Client: An aspartate stands out on a helix of this Immunity protein 40 domain-containing protein from Pseudomonadota, a negative charge beside exposed leucines. What does such a site ask of a nanobody?

The target is: MTFLPPELALQSISHREIVLPLNAAIEAVDYFASKQIHILGWEGWILAEDGRVGHGSAPQGTTNLEDLSPLDAAELCRQTIPIAAREWSRDHPDSTDRLHFCITILCEPVPKIART

The starting nanobody is: QLQLQESGPGLVKPSETLSLTCTVSGGSISDILYYWGWIRQPPGKGLEWIGHIFMPRYPEYNPSLENRVTISVDTSKNQFSLKLSSVTAADTAVYYCAREFVLNPRKIHRGQGTLVTVSS

The predicted pose of the binder on its target:
Amino acid sequence: MTFLPPELALQSISHREIVLPLNAAIEAVDYFASKQIHILGWEGWILAEDGRVGHGSAPQGTTNLEDLSPLDAAELCRQTIPIAAREWSRDHPDSTDRLHFCITILCEPVPKIART
Amino acid sequence: QLQLQESGPGLVKPSETLSLTCTVSGGSISDILYYWGWIRQPPGKGLEWIGHIFMPRYPEYNPSLENRVTISVDTSKNQFSLKLSSVTAADTAVYYCAREFVLNPRKIHRGQGTLVTVSS
Repeated sequence: MTFLPPELALQSISHREIVLPLNAAIEAVDYFASKQIHILGWEGWILAEDGRVGHGSAPQGTTNLEDLSPLDAAELCRQTIPIAAREWSRDHPDSTDRLHFCITILCEPVPKIART
Repeated sequence: QLQLQESGPGLVKPSETLSLTCTVSGGSISDILYYWGWIRQPPGKGLEWIGHIFMPRYPEYNPSLENRVTISVDTSKNQFSLKLSSVTAADTAVYYCAREFVLNPRKIHRGQGTLVTVSS
């Protein structure tokens, strides 16, 4: 997890993907915005009590954000992630599953001129 | 309570530009959670999505209407508008402005619609 601070990276339930619980997901979105890292979208992942991970009943999220500016993409994610979390919890009040948010970012070659 | 109201001429001559405005009350067109768009229903036919705009600067249009459509926003008036150029009789329809929820675009709130007739 080369693009996250260690304290956020440790909360990911995946070593290959950025998959975070609600509060850590919002912190990651704000971190990416502060670094002008382009968020391409997010989707919901479910962590079951037995450790299985899948999409199941998870929110589909937002995708194809490459045409937005990095700040607009981050703001959309910041606004939609909490709403999706609230709606999922309302629709699944007895669930022991834990909702997580897979955040996809643009991993580009690091052109020294284009990124500061 | 959210209300969407279409306004504009009901009669447009062939080859001219159809121009409609949607006035939004009970909500803000700058709300990041929504697309703001236009749909139409020609007489005796189904609904056709025309296009929408997101965060006043990200339009998306139906490919079948490609270069004839422009959707624009006036945030100071809380309004958005449709321009459809080079109209023909096939563009006669009831036109609706609409708000689409970005997490579930099937959650649509639309206006009452306005008939636009393309005729000499």

Consultant: Every structure and effect we discuss is a prediction, and none rests on a binding measurement. Numbering is sequential along each chain, not by an antibody scheme. Your aspartate is Asp72, which faces the binder's CDR2 loop, while CDR1 and CDR3 lie farther along the helix. Each design is compared with the reference, meaning the best so far.

Client: What does Leu33→Val do in the binder's CDR1?

Consultant: It is expected to make little difference, so the reference stays. Valine trades leucine's contacts with target Gln79 and Ile83 for Thr80. Elsewhere, binder Phe101 replaces Leu103 against Ile83, and binder Lys107 gains a salt bridge to target Glu87.

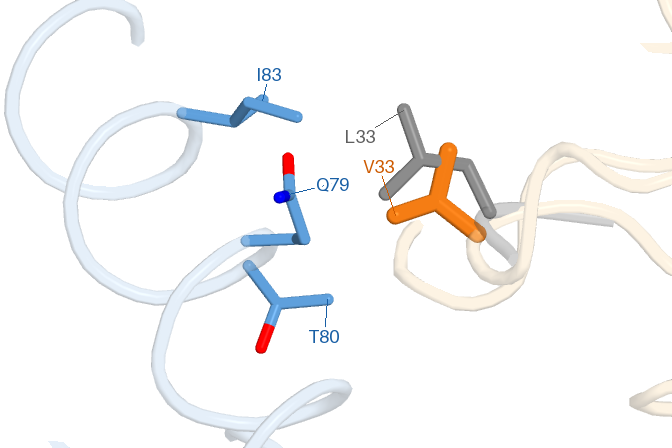
Leu33→Val, with the old side chain gray, the new one orange, and target Gln79, Thr80 and Ile83 blue. Each close-up shows one of several predicted models, with close polar atoms joined by dashes; the text follows the consensus of the predictions, so the two can differ.

Client: And Met55→Phe in CDR2?

Consultant: That is expected to hurt. Methionine rests against target Asp72, whereas the phenylalanine design cannot be placed reliably. A rigid ring may fit less easily than a flexible chain.

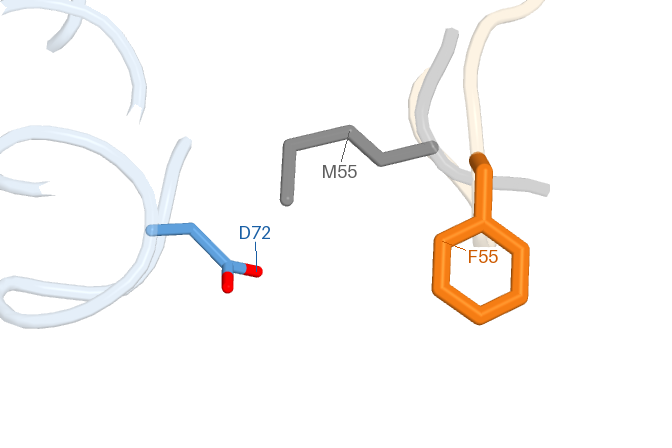
Met55→Phe beside target Asp72.

Client: What about Leu33→Tyr?

Consultant: Expect it to hurt badly. No dependable arrangement emerges, perhaps because tyrosine is too bulky for the space leucine occupies against target Gln79 and Ile83.

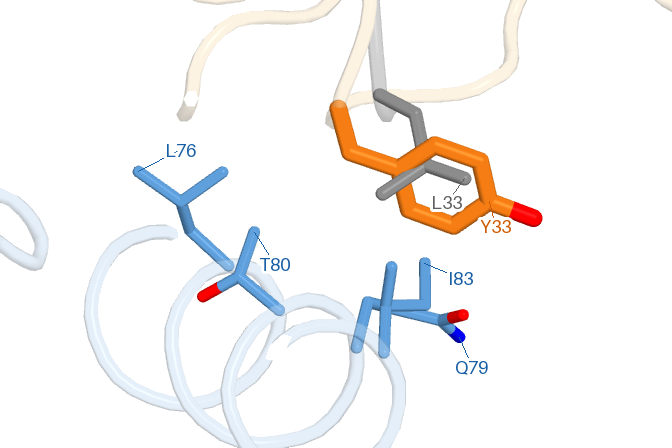
Leu33→Tyr with target Leu76, Gln79, Thr80 and Ile83.

Client: How does Phe101→Gln fare in CDR3?

Consultant: It is expected to hurt. Phenylalanine only grazes target Ile83 and Glu87, and the new design's placement is uncertain, so the contacts explain little.

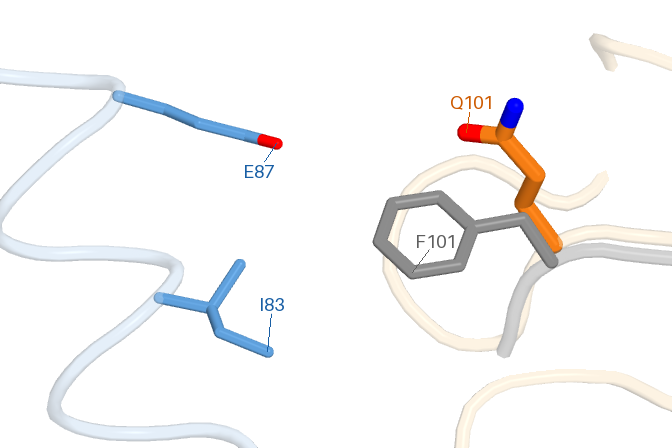
Phe101→Gln near target Ile83 and Glu87.

Client: And Leu33→Ser?

Consultant: This substitution is expected to hurt greatly. The model finds no convincing fit, and small, polar serine probably cannot replace leucine's packing against target Gln79 and Ile83.

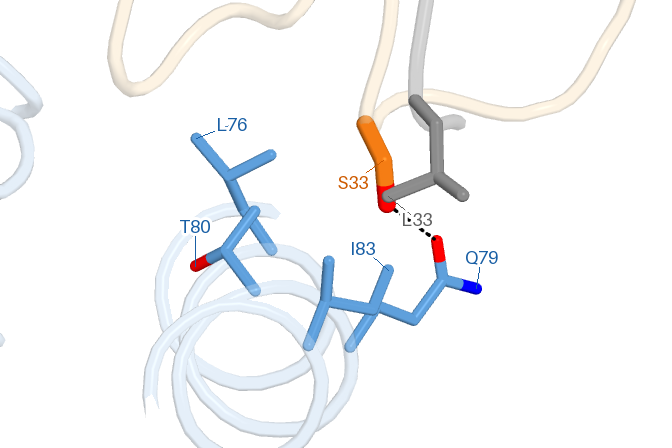
Leu33→Ser with target Leu76, Gln79, Thr80 and Ile83.

Client: Suppose Phe54→Leu in CDR2 comes with Lys107→Arg in CDR3?

Consultant: Together they are expected to help, and this design becomes the reference. Leucine only brushes target Leu68 and Leu76, where phenylalanine packs closely. Arginine forms a salt bridge with target Glu87, which lysine hardly reaches, though it also nears the like charge of target Arg90. This comparison alone cannot divide the credit.

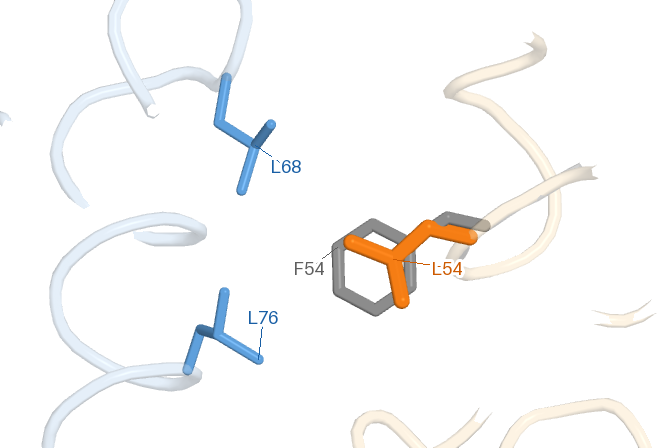
Phe54→Leu beside target Leu68 and Leu76.

Client: What of Tyr58→Phe in CDR2?

Consultant: It is expected to hurt severely. Tyrosine lies against target Leu68 and Asp72, hydrogen bonding to Asp72 and the Ser69 backbone. Phenylalanine lacks only the hydroxyl, yet gives no trustworthy placement, suggesting that those bonds anchor the loop.

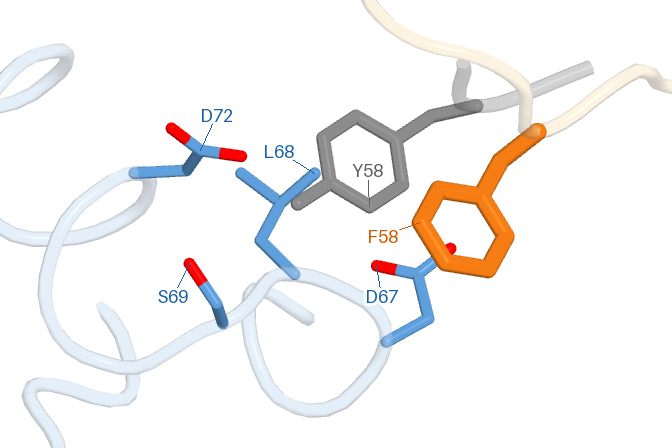
Tyr58→Phe with target Asp67, Leu68, Ser69 and Asp72.

Client: And Leu33→Val on the present reference?

Consultant: Here it is expected to help, and it is carried forward. Valine keeps target Gln79 and Ile83 and adds Thr80, although binder Ile32 loses target Leu76 and binder Leu103 loses Ile83. Since the same substitution is neutral in the starting design, its value seems to depend on the surrounding loops.

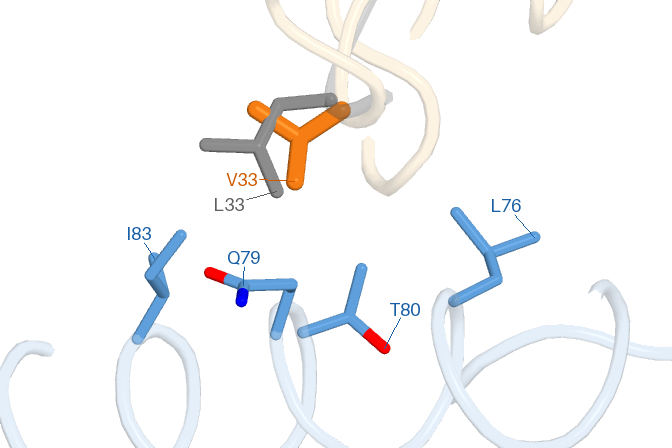
Leu33→Val with target Leu76, Gln79, Thr80 and Ile83.

Client: What happens with Arg107→Gly?

Consultant: Glycine is expected to hurt. This position loses its salt bridge to target Glu87, and binder Val33 slips off target Gln79. Binder Arg106 picks up Glu87, but apparently does not make up the loss.

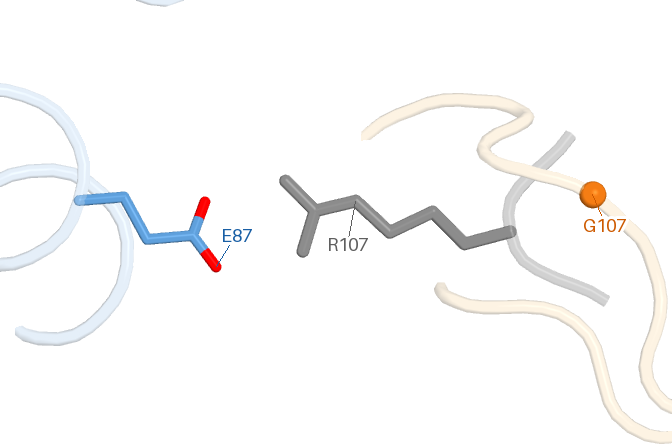
Arg107→Gly near target Glu87.

Client: How about Arg57→His with Tyr58→Ile, both in CDR2?

Consultant: The pair is expected to hurt a great deal. Histidine gives up arginine's salt bridge to target Asp72. Isoleucine still touches target Asp67 and Leu68, but loses the hydrogen bonds to Ser69 and Asp72. Stripping away this polar network is the likely cause, with each substitution's share unknown.

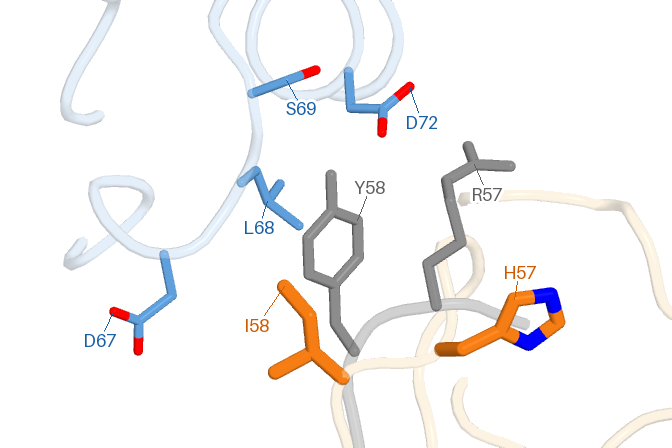
Arg57→His and Tyr58→Ile with target Asp67, Leu68, Ser69 and Asp72.

Client: And Val102→Gln with Arg107→Lys in CDR3?

Consultant: That design is expected to hurt substantially. Valine skims target Leu76 and Thr80, while glutamine packs against Leu76 and hydrogen bonds to target Thr62. Lysine, however, loses the salt bridge to target Glu87. Either that loss or the cost of taking glutamine out of water could outweigh the new contacts.

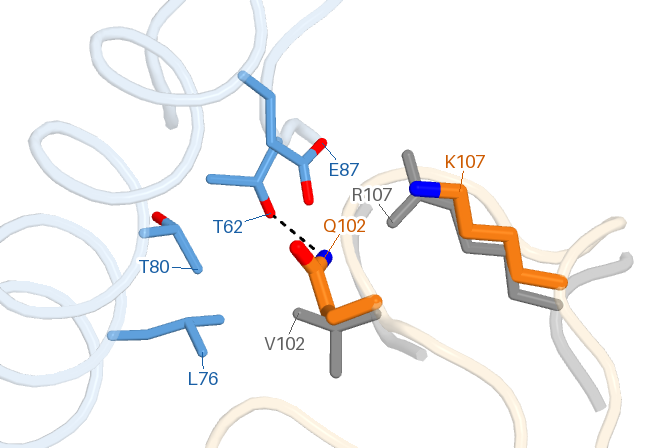
Val102→Gln and Arg107→Lys with target Thr62, Leu76, Thr80 and Glu87.

Client: What does the reversal Leu54→Phe do alone?

Consultant: It is expected to hurt sharply. The ring presses on target Leu68, which leucine only brushes, but binder Met55 loses target Leu76. Leucine therefore matters in its own right, possibly by leaving its neighbour room to settle.

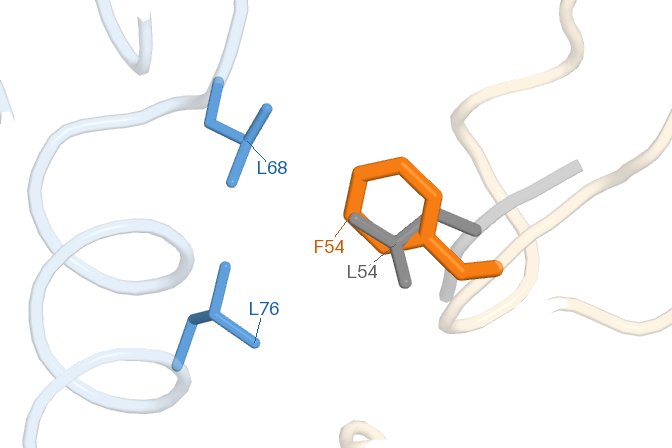
Leu54→Phe beside target Leu68 and Leu76.

Client: And Met55→Trp?

Consultant: Tryptophan is expected to hurt. It makes no lasting contact, whereas methionine lies across target Asp72 and Leu76. Binder Ile32 and Leu54 gain some packing, seemingly too little to compensate. As with phenylalanine, a ring appears to suit this spot poorly.

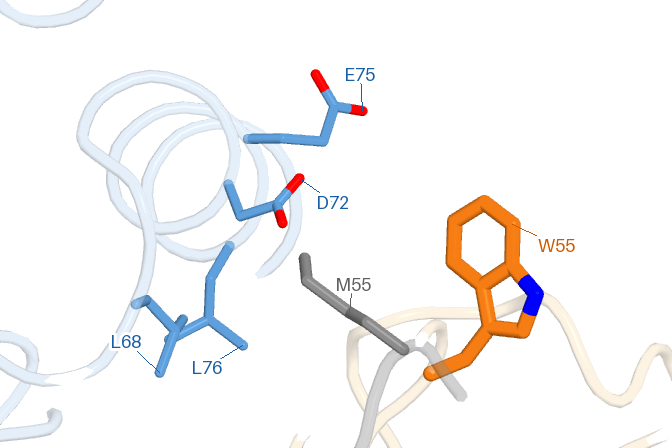
Met55→Trp with target Leu68, Asp72, Glu75 and Leu76.

Client: What about Ile32→His in CDR1?

Consultant: Expect that to hurt heavily. Isoleucine sits against target Glu75 and Gln79, probably along their carbon stems. Histidine makes only glancing contact with them and Leu76, so its flat, polar ring seems a poor match.

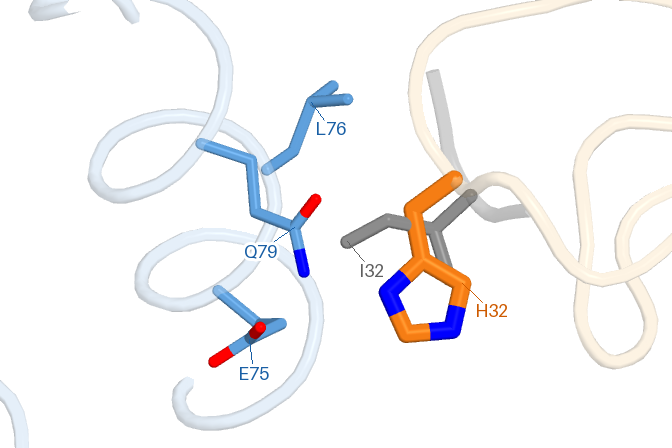
Ile32→His with target Glu75, Leu76 and Gln79.

Client: And Glu100→Thr in CDR3?

Consultant: This is expected to help, and it joins the reference. Neither residue holds a steady contact with the target, so contacts do not explain the gain. Removing a negative charge near an acidic site, or altering the loop's shape, might contribute.

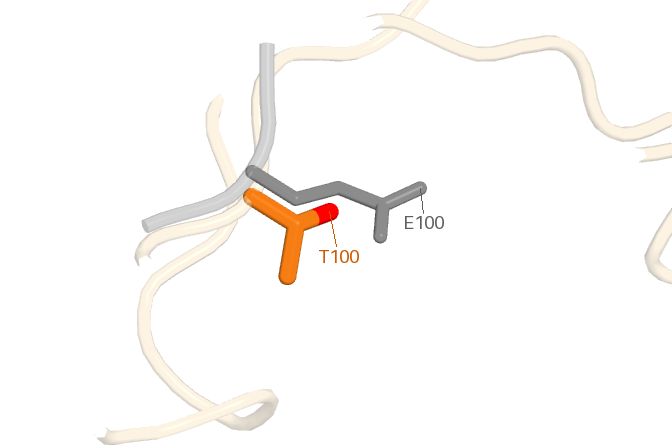
Glu100→Thr, with no target residue close enough to be drawn.

Client: What does Tyr58→Lys do?

Consultant: It is expected to hurt markedly. Despite its positive charge, lysine does not settle on target Asp72, and tyrosine's packing and hydrogen bonds vanish. Binder Ile32, Val33 and Met55 also lose target Gln79, Ile83 and Asp72 respectively, though some new packing appears nearby.

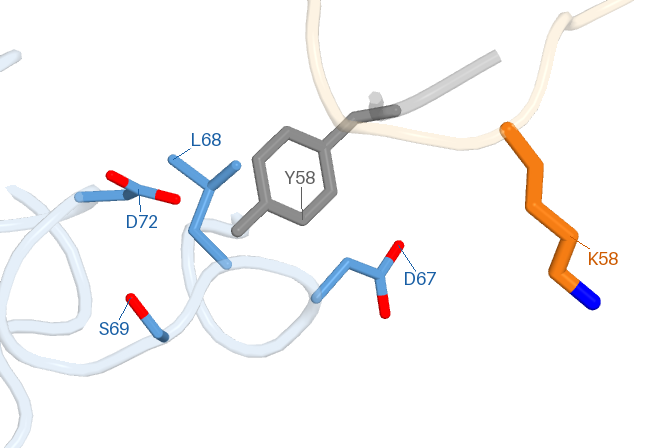
Tyr58→Lys with target Asp67, Leu68, Ser69 and Asp72.

Client: Which design comes out best overall?

Consultant: The one carrying Leu33→Val, Phe54→Leu, Glu100→Thr and Lys107→Arg. It is predicted to be far better than the start, with a confidently modelled interface.

Its sequence is: QLQLQESGPGLVKPSETLSLTCTVSGGSISDIVYYWGWIRQPPGKGLEWIGHILMPRYPEYNPSLENRVTISVDTSKNQFSLKLSSVTAADTAVYYCARTFVLNPRRIHRGQGTLVTVSS

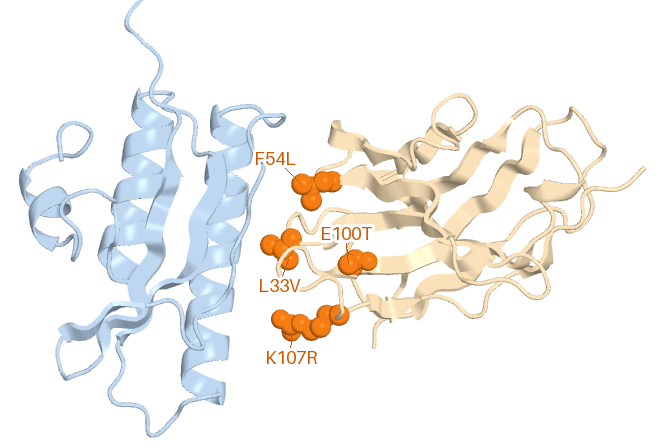
The whole final complex, with the target pale blue, the binder pale orange and side chains that differ from the start as orange spheres.

Client: So what does this target want from a binder?

Consultant: The predictions favor polar anchors at both ends of a mostly nonpolar strip. At one end, binder Arg57 pairs with target Asp72, while binder Tyr58 hydrogen bonds to that aspartate and the Ser69 backbone. At the other, binder Arg107 pairs with target Glu87.

Between them, they favor aliphatic binder side chains of modest size: Ile32 against target Glu75 and Gln79, Val33 against Gln79, Thr80 and Ile83, and flexible Met55 across Asp72 and Leu76. Binder Phe101 covers target Ile83, and binder Leu103, never varied here, meets target Trp42, Gly61 and Thr80. Binder Leu54 and Thr100 are preferred despite little or no direct contact.

They argue against aromatic rings at binder positions 33, 54 and 55, the polar replacements tried at 32, 33 and 101, and giving up Arg107 or the hydroxyl-bearing ring of Tyr58.